# Fitting a nanobody to a streptococcal DUF4176 protein

A glutamate sits on a helix of the Streptococcus DUF4176 domain-containing protein with valine, cysteine and tyrosine close by, putting a negative charge beside hydrophobic surface. This patch formed part of the site for a designed nanobody.

Target sequence: MTNEEYLQEIEQYIIQLKQYKEESKTLAAGMIGENFTQDEMFFVSALNRRVQFIDGIIVLLRERNLTCAGVLVRTQLDNLMRVFAAFISKDRQKFVDDYLKGKAIRNMLDVDDNKMTDVYLKGRISEYYPEIDEIYNRSSGYVHLSSVAFHETFWSDGENSLQFAIGFPPREELNIILIESAEVFCYFTKAEFDLFQKVSDSKSDFDKRLN

Starting nanobody: QVQLVESGGGLVQAGGSLRLSCAASGRTPDFHPMGWFRQAPGKEREIVGAIHSNVDVTYYADSVRGRVTISRDYAQNTVYLQMNSLKPEDTAVYYCAASRLFSLYRFARGGDPDYWGQGTQVTVSS

Co-folded model of the target and the binder:
Amino acid sequence: MTNEEYLQEIEQYIIQLKQYKEESKTLAAGMIGENFTQDEMFFVSALNRRVQFIDGIIVLLRERNLTCAGVLVRTQLDNLMRVFAAFISKDRQKFVDDYLKGKAIRNMLDVDDNKMTDVYLKGRISEYYPEIDEIYNRSSGYVHLSSVAFHETFWSDGENSLQFAIGFPPREELNIILIESAEVFCYFTKAEFDLFQKVSDSKSDFDKRLN
Amino acid sequence: QVQLVESGGGLVQAGGSLRLSCAASGRTPDFHPMGWFRQAPGKEREIVGAIHSNVDVTYYADSVRGRVTISRDYAQNTVYLQMNSLKPEDTAVYYCAASRLFSLYRFARGGDPDYWGQGTQVTVSS
């Protein structure tokens, strides 16, 4: 994919990201109700974080900064997984309290009394968002964007076909990986929004029961 | 199991229009890219266009760009191909295809779709 093709195609994703940003602001405003709780503060802060990541990745995609875009894709996944853990937790207020006190999520329990390890959460989130499993299984060599595994693949030890660009935008051969990074980021952002919506709806149902 | 069922093929005069539909039936996972390929007699199968289910983006082959539109009905799990200004060279068997591959561009540019329809004949007469 040429740089010209990339710049034309990436605009579809940037338009989606801008829409997700506006939806995030609206949802955050809707969560601030009469009884603003500690768990709602957690979700509002996660919404603000995703807005910052959206702003950041738009700049990186336009600059074709593959390395930093990969960091934000992974960070957005981590944000999604945090929100999901809160969603399946036995008690959301206790989950948030333990989290703020520094307890690792892997040591917390879900509604079925299972420890929420990374492996467990990956399995459980794929029941709700099966595309996450496809991203890991089919795209892992291209969109598994841990800074070590992904960006070290163009580095070769022992043979003189060392292949990395010095401190600058990637070669055109890597533009498809930038597009895939945008696709994955948009998907994580959409799945996270769906989880926020489920939390918001659950609060509304609870408030109705009290009235 | 998944079945892709095309409909809307047939005979049309040059300059005419035709709308193809592809319905996924059975227990379907969410397909990320779905799209249309075509194969003319004696030629290799080629992409016509594709749409991503999770991100609102499309891809079109240069040979059809500006003349075709892909759309999706998420409630019916159906993909449509609207073809306008049809030419005799558009005569082919049109195949619906889908993939669990997340990348739209890998699907369109050389990925092997996981699922294929049986195909529907489109014939454009002069």

All structures and binding effects here were computed, not measured. Numbering runs sequentially along each chain rather than following an antibody scheme.

In the starting model, the binder's CDR3 loop lay against that glutamate, E183, and nearby E180, while CDR2 reached target Q12, Y13, C186 and Y187. Each mutant was built on and compared with the reference, the best design so far.

## D30->Y + R109->Y

The predicted outcome of D30->Y + R109->Y was a large loss of affinity. In CDR1, D30 had sat near the like charge of target E131, while R109 in CDR3 had formed a salt bridge with target E5. The mutant could not be placed reliably. Losing the bridge may have outweighed any relief from repulsion.

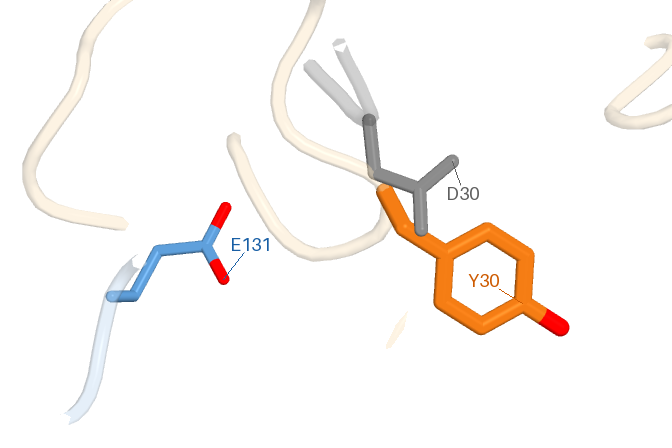
D30->Y beside target E131, with the old side chain gray, the new one orange and the target blue. The close-ups each come from a single predicted structure, whose polar contacts are dashed; the text counts only contacts that most of the models share.

## F102->K + S103->K + R109->Y

These three CDR3 substitutions sharply lowered predicted affinity. F102 had rested against target I135, E183, V184 and Y187, and S103 had hydrogen-bonded to target E180. Lysines might seem suited to such acidic surroundings, but this mutant gave up an aromatic ring and the bridge to target E5, and no dependable complex emerged.

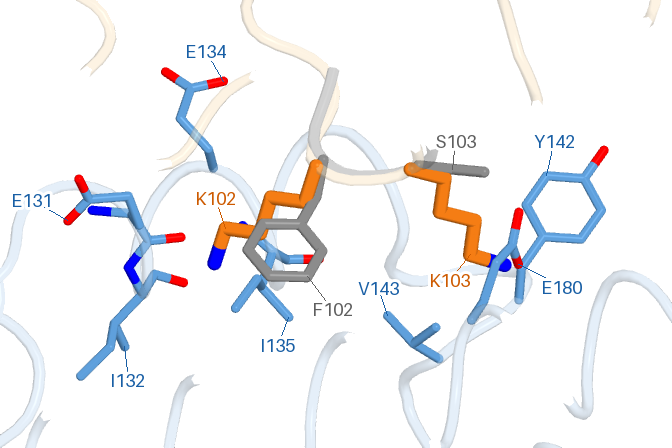
F102->K + S103->K laid onto the earlier pose, near target E131, E134, I135, Y142 and E180.

## L104->F + Y105->I

In modelled binding, L104->F + Y105->I left the nanobody on par with the reference, and was not kept. Binder position 104 bonded to target E183 through its backbone, which phenylalanine preserved. I105 lost tyrosine's hydrogen bond to target E9 but still touched M1 and I179. New contacts, including binder V55 with target Q16, may have compensated.

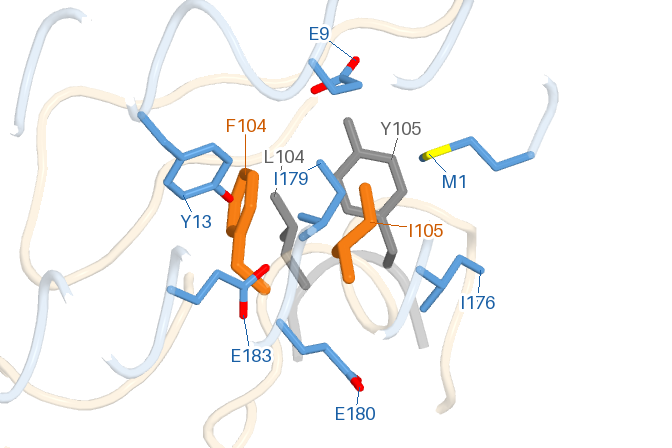
L104->F + Y105->I among target M1, E9, I179, E180 and E183.

## Y105->R

For Y105->R, the prediction was a large loss of affinity. The tyrosine had lain against target M1, E9, I176 and I179. Although arginine could in principle pair with E9, no convincing pose was found, perhaps because its charge suited the hydrophobic neighbours poorly.

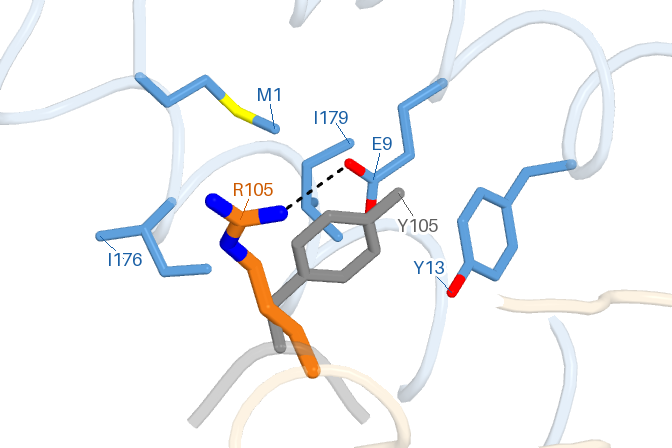
Y105->R near target M1, E9, I176 and I179.

## V55->T + R106->Y

Together, V55->T + R106->Y greatly lowered computed affinity. V55 in CDR2 had contacted target Y13 and C186. R106 in CDR3 had lain against target Y142 and I176 and formed a salt bridge with E180, which tyrosine could not reproduce. The mutant's placement was uncertain, and the two effects could not be separated.

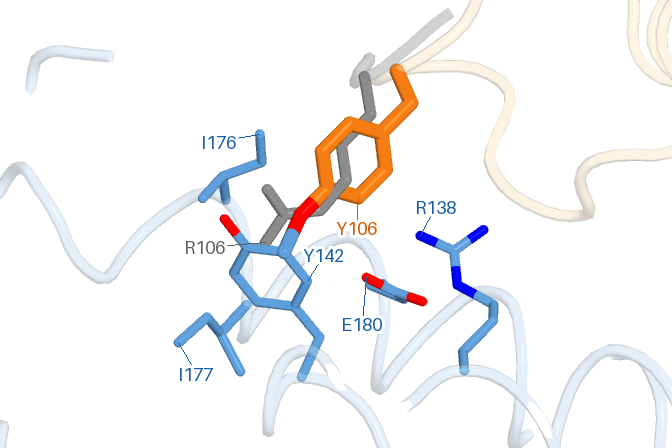
R106->Y near target Y142, I176 and E180.

## L101->R

L101->R made a binder expected to match the reference, which stayed unchanged. This CDR3 leucine had only grazed target R138, and arginine only grazed E134, apparently too peripheral a contact for opposite charges to help.

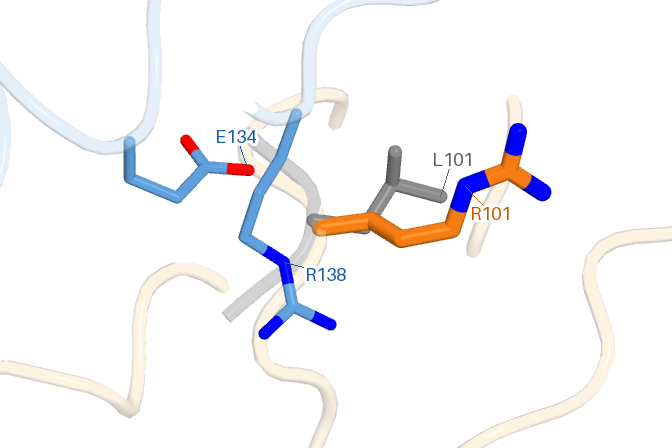
L101->R beside target E134 and R138.

## D56->P + L104->F

The computed result of D56->P + L104->F was a large loss of affinity, with no reliable pose. D56 had merely brushed target Q16, and L104 had bonded to target E183 through its backbone. Since F104 had been tolerated alongside I105, proline was the likelier cause, possibly by distorting CDR2.

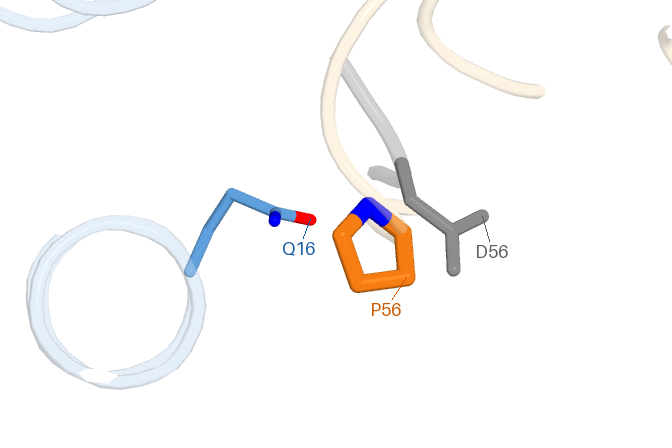
D56->P beside target Q16.

## Y59->W + L101->H + Y105->S

This triple substitution raised predicted affinity and became the reference. The small S105 kept a hydrogen bond to target E9 and contact with I179, while adding a backbone bond to E183. W59 in CDR2 brushed target E9, where tyrosine had made no steady contact, and H101 remained peripheral.

Elsewhere, CDR1 gained hydrogen bonds to target E131 and E134, while binder N54 loosened from target Y187 and K190. No single substitution could claim the gain.

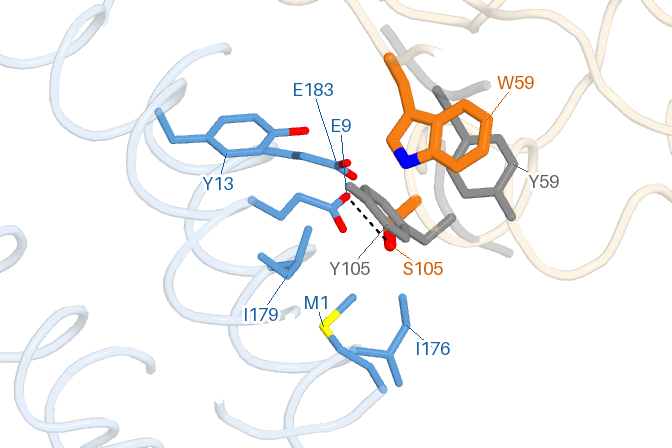
Y105->S + Y59->W near target M1, E9, I179 and E183.

## F31->Y + F102->E + S103->L

For predicted binding, F31->Y + F102->E + S103->L was about level with the reference, and was not retained. The pose shifted as E102 traded phenylalanine's packing for a salt bridge with target R138. L103 gave up serine's hydrogen bond but lay against target E180 and E183, and Y31 in CDR1 still touched target E131 and Y187. Gains and losses seemed to cancel.

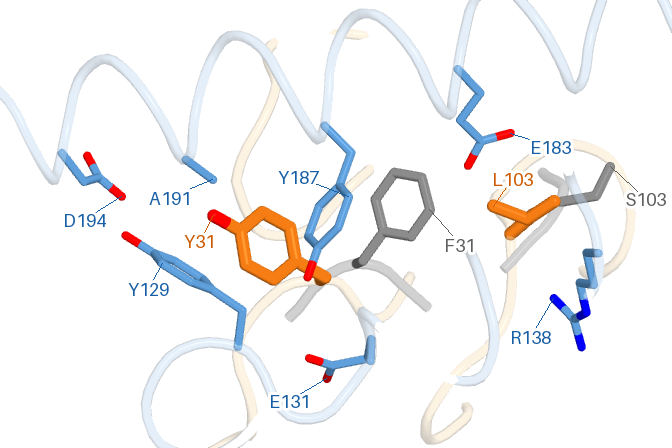
F31->Y + S103->L near target E131, R138, E183 and Y187.

## R27->M

The predicted outcome of R27->M was a large loss of affinity. This CDR1 arginine had scarcely reached target P130, and methionine made no lasting contact, so direct interactions explained little. The effect may have passed through the loop, since binder F31 lost contact with target E183 and binder H32 lost its bond to target E134.

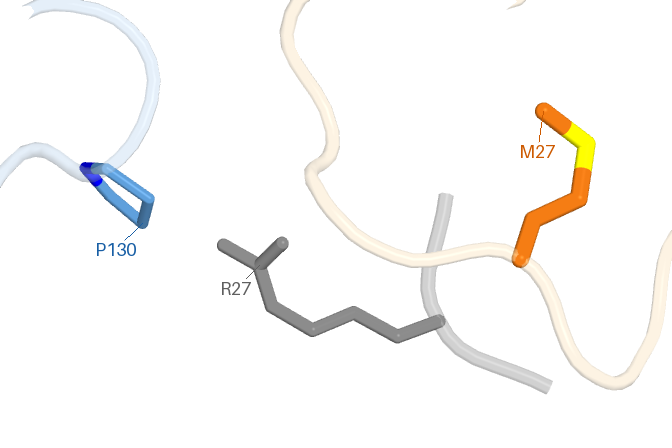
R27->M beside target P130.

## N54->L + S103->F

N54->L + S103->F increased modelled affinity, and both were carried forward. N54 had only skimmed target Y187 and K190, whereas leucine settled against E131 and Y187. F103 exchanged serine's hydrogen bond to target E180 for packing across E180, E183 and V184. The larger nonpolar side chains plausibly covered more of the helices, although CDR1 lost some contacts.

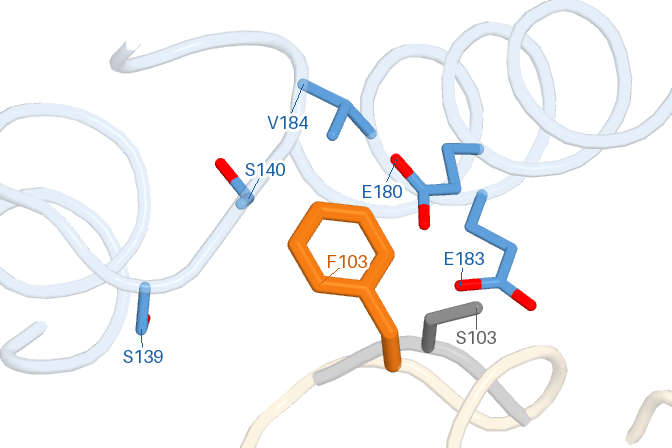
S103->F near target E180, E183 and V184.

## F103->G + L104->W

In predicted binding, F103->G + L104->W was far inferior to the reference and had no trustworthy pose. Glycine removed the ring covering target E180, E183 and V184, while tryptophan added bulk where the backbone had bonded to E183. Lost packing, flexibility or crowding could each have contributed.

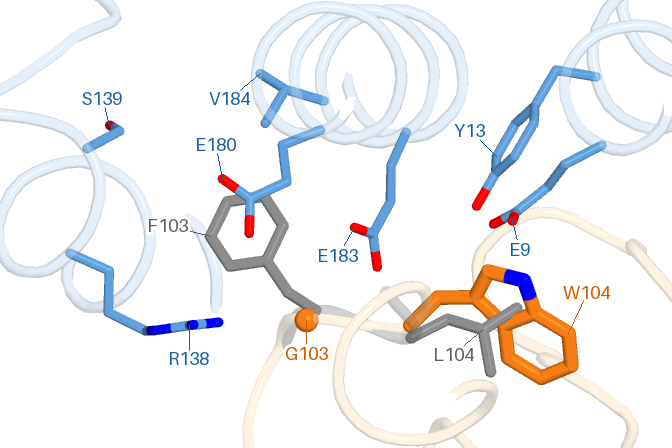
F103->G + L104->W near target Y13, E180, E183 and V184.

## V55->T

For V55->T alone, the prediction was a large gain of affinity, making it the reference. Threonine, similar to valine in shape but more polar, kept the contacts with target C186 and Y187 and gained a backbone hydrogen bond to Y20. Binder D56 formed a salt bridge with target K190, while binder T58 and D62 bonded to target Q12 and Q8, respectively.

The whole segment apparently seated better. This cast suspicion on R106->Y in the earlier pairing, although the surrounding sequence had since changed.

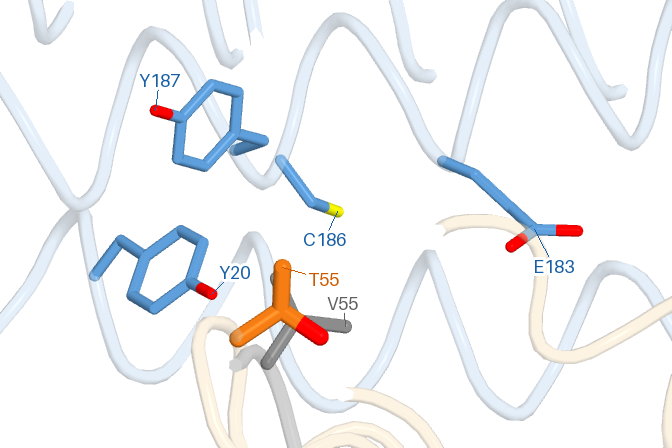
V55->T near target Y20, C186 and Y187.

## L54->R + F102->V + F103->Y

These substitutions steeply lowered expected affinity. R54 gained a salt bridge with target E131, but V102 touched only target E134, where phenylalanine had spanned E131, I135, E183, V184 and Y187. Y103 kept most of its packing but lost target Y142. Shrinking binder residue 102 was a plausible cause, though it was not tested alone.

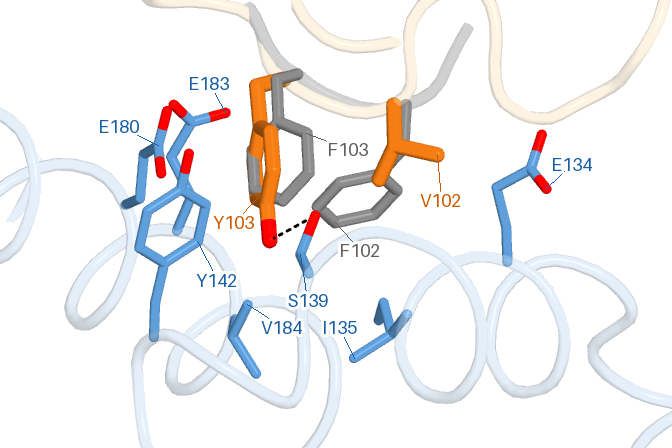
F102->V + F103->Y among target E134, I135, Y142, E183 and V184.

## S105->D

S105->D left the binder far below the reference in computed affinity. Serine had bonded to target E183 through both backbone and side chain. Aspartate lost those bonds and, while touching target I176 and I179, put a negative charge near E9, probably causing repulsion. The bridge from binder D56 to target K190 also disappeared.

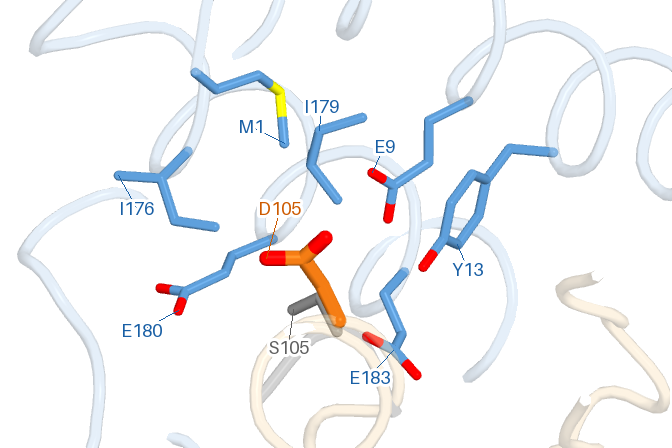
S105->D near target E9, I176, I179 and E183.

## L54->M + T55->N

The modelled result of L54->M + T55->N was a large loss of affinity. M54 no longer touched target E131, and N55 lost target Y187 despite keeping the backbone bond to Y20. That bond was seemingly insufficient without the fit of leucine and threonine.

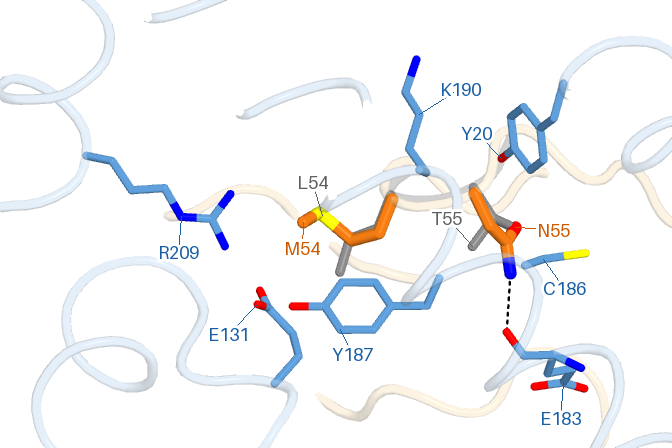
L54->M + T55->N near target Y20, E131, C186 and Y187.

## F103->R

F103->R greatly reduced predicted affinity. The ring had contacted target Y142, E180, E183 and V184, whereas arginine touched only E180 and formed no salt bridge. Despite the nearby glutamates, this position appeared to reward packing over positive charge.

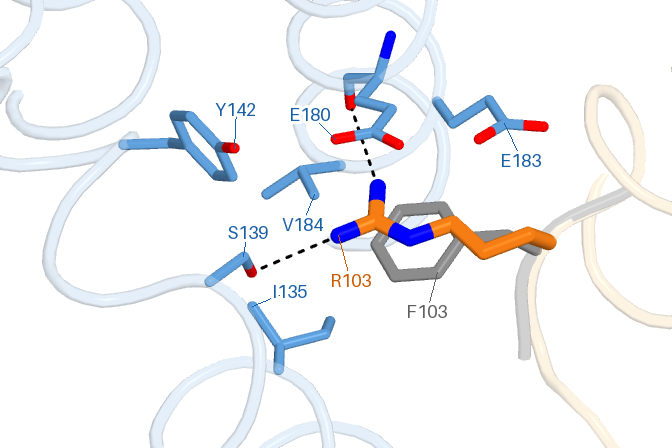
F103->R among target Y142, E180, E183 and V184.

## The resulting design and the target's preferences

The best design carried N54->L + V55->T + Y59->W + L101->H + S103->F + Y105->S. It was predicted to bind far better than the start, with a confidently modelled interface.

Final nanobody: QVQLVESGGGLVQAGGSLRLSCAASGRTPDFHPMGWFRQAPGKEREIVGAIHSLTDVTWYADSVRGRVTISRDYAQNTVYLQMNSLKPEDTAVYYCAASRHFFLSRFARGGDPDYWGQGTQVTVSS

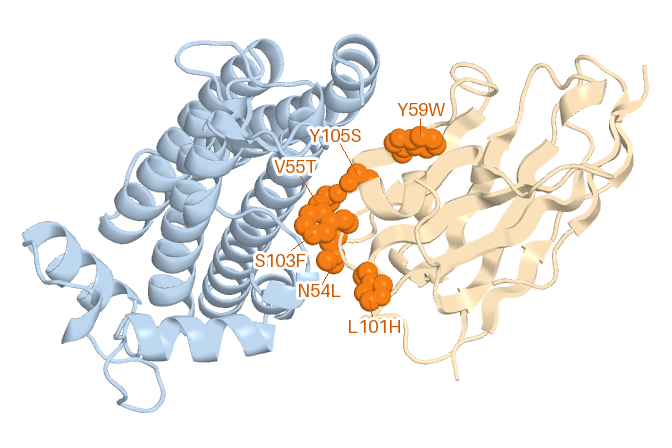
The final complex, with the target pale blue, the binder pale orange and the substituted side chains as orange spheres.

The predictions favored an interface carried by CDR3 and CDR2. In CDR3, they favored phenylalanines at 102 and 103 over the surface around target V184, backbone bonds from 104 and 105 to target E183, and an uncharged residue at 105, with serine in the best design. Binder R106 and R109 supplied positive partners for target E180 and E9. In CDR2, they favored leucine at 54 and threonine at 55 against target Y187, with binder D56 paired to target K190.

They disfavored either charge at binder position 105, arginine at 103 and methionine in place of R27. Proline at 56, lysine or valine at 102 and tyrosine at 106 or 109 were also suspect, though seen only in combinations. On this acidic site, adding positive charge never improved predicted binding, and the gains came with closer packing and new polar contacts.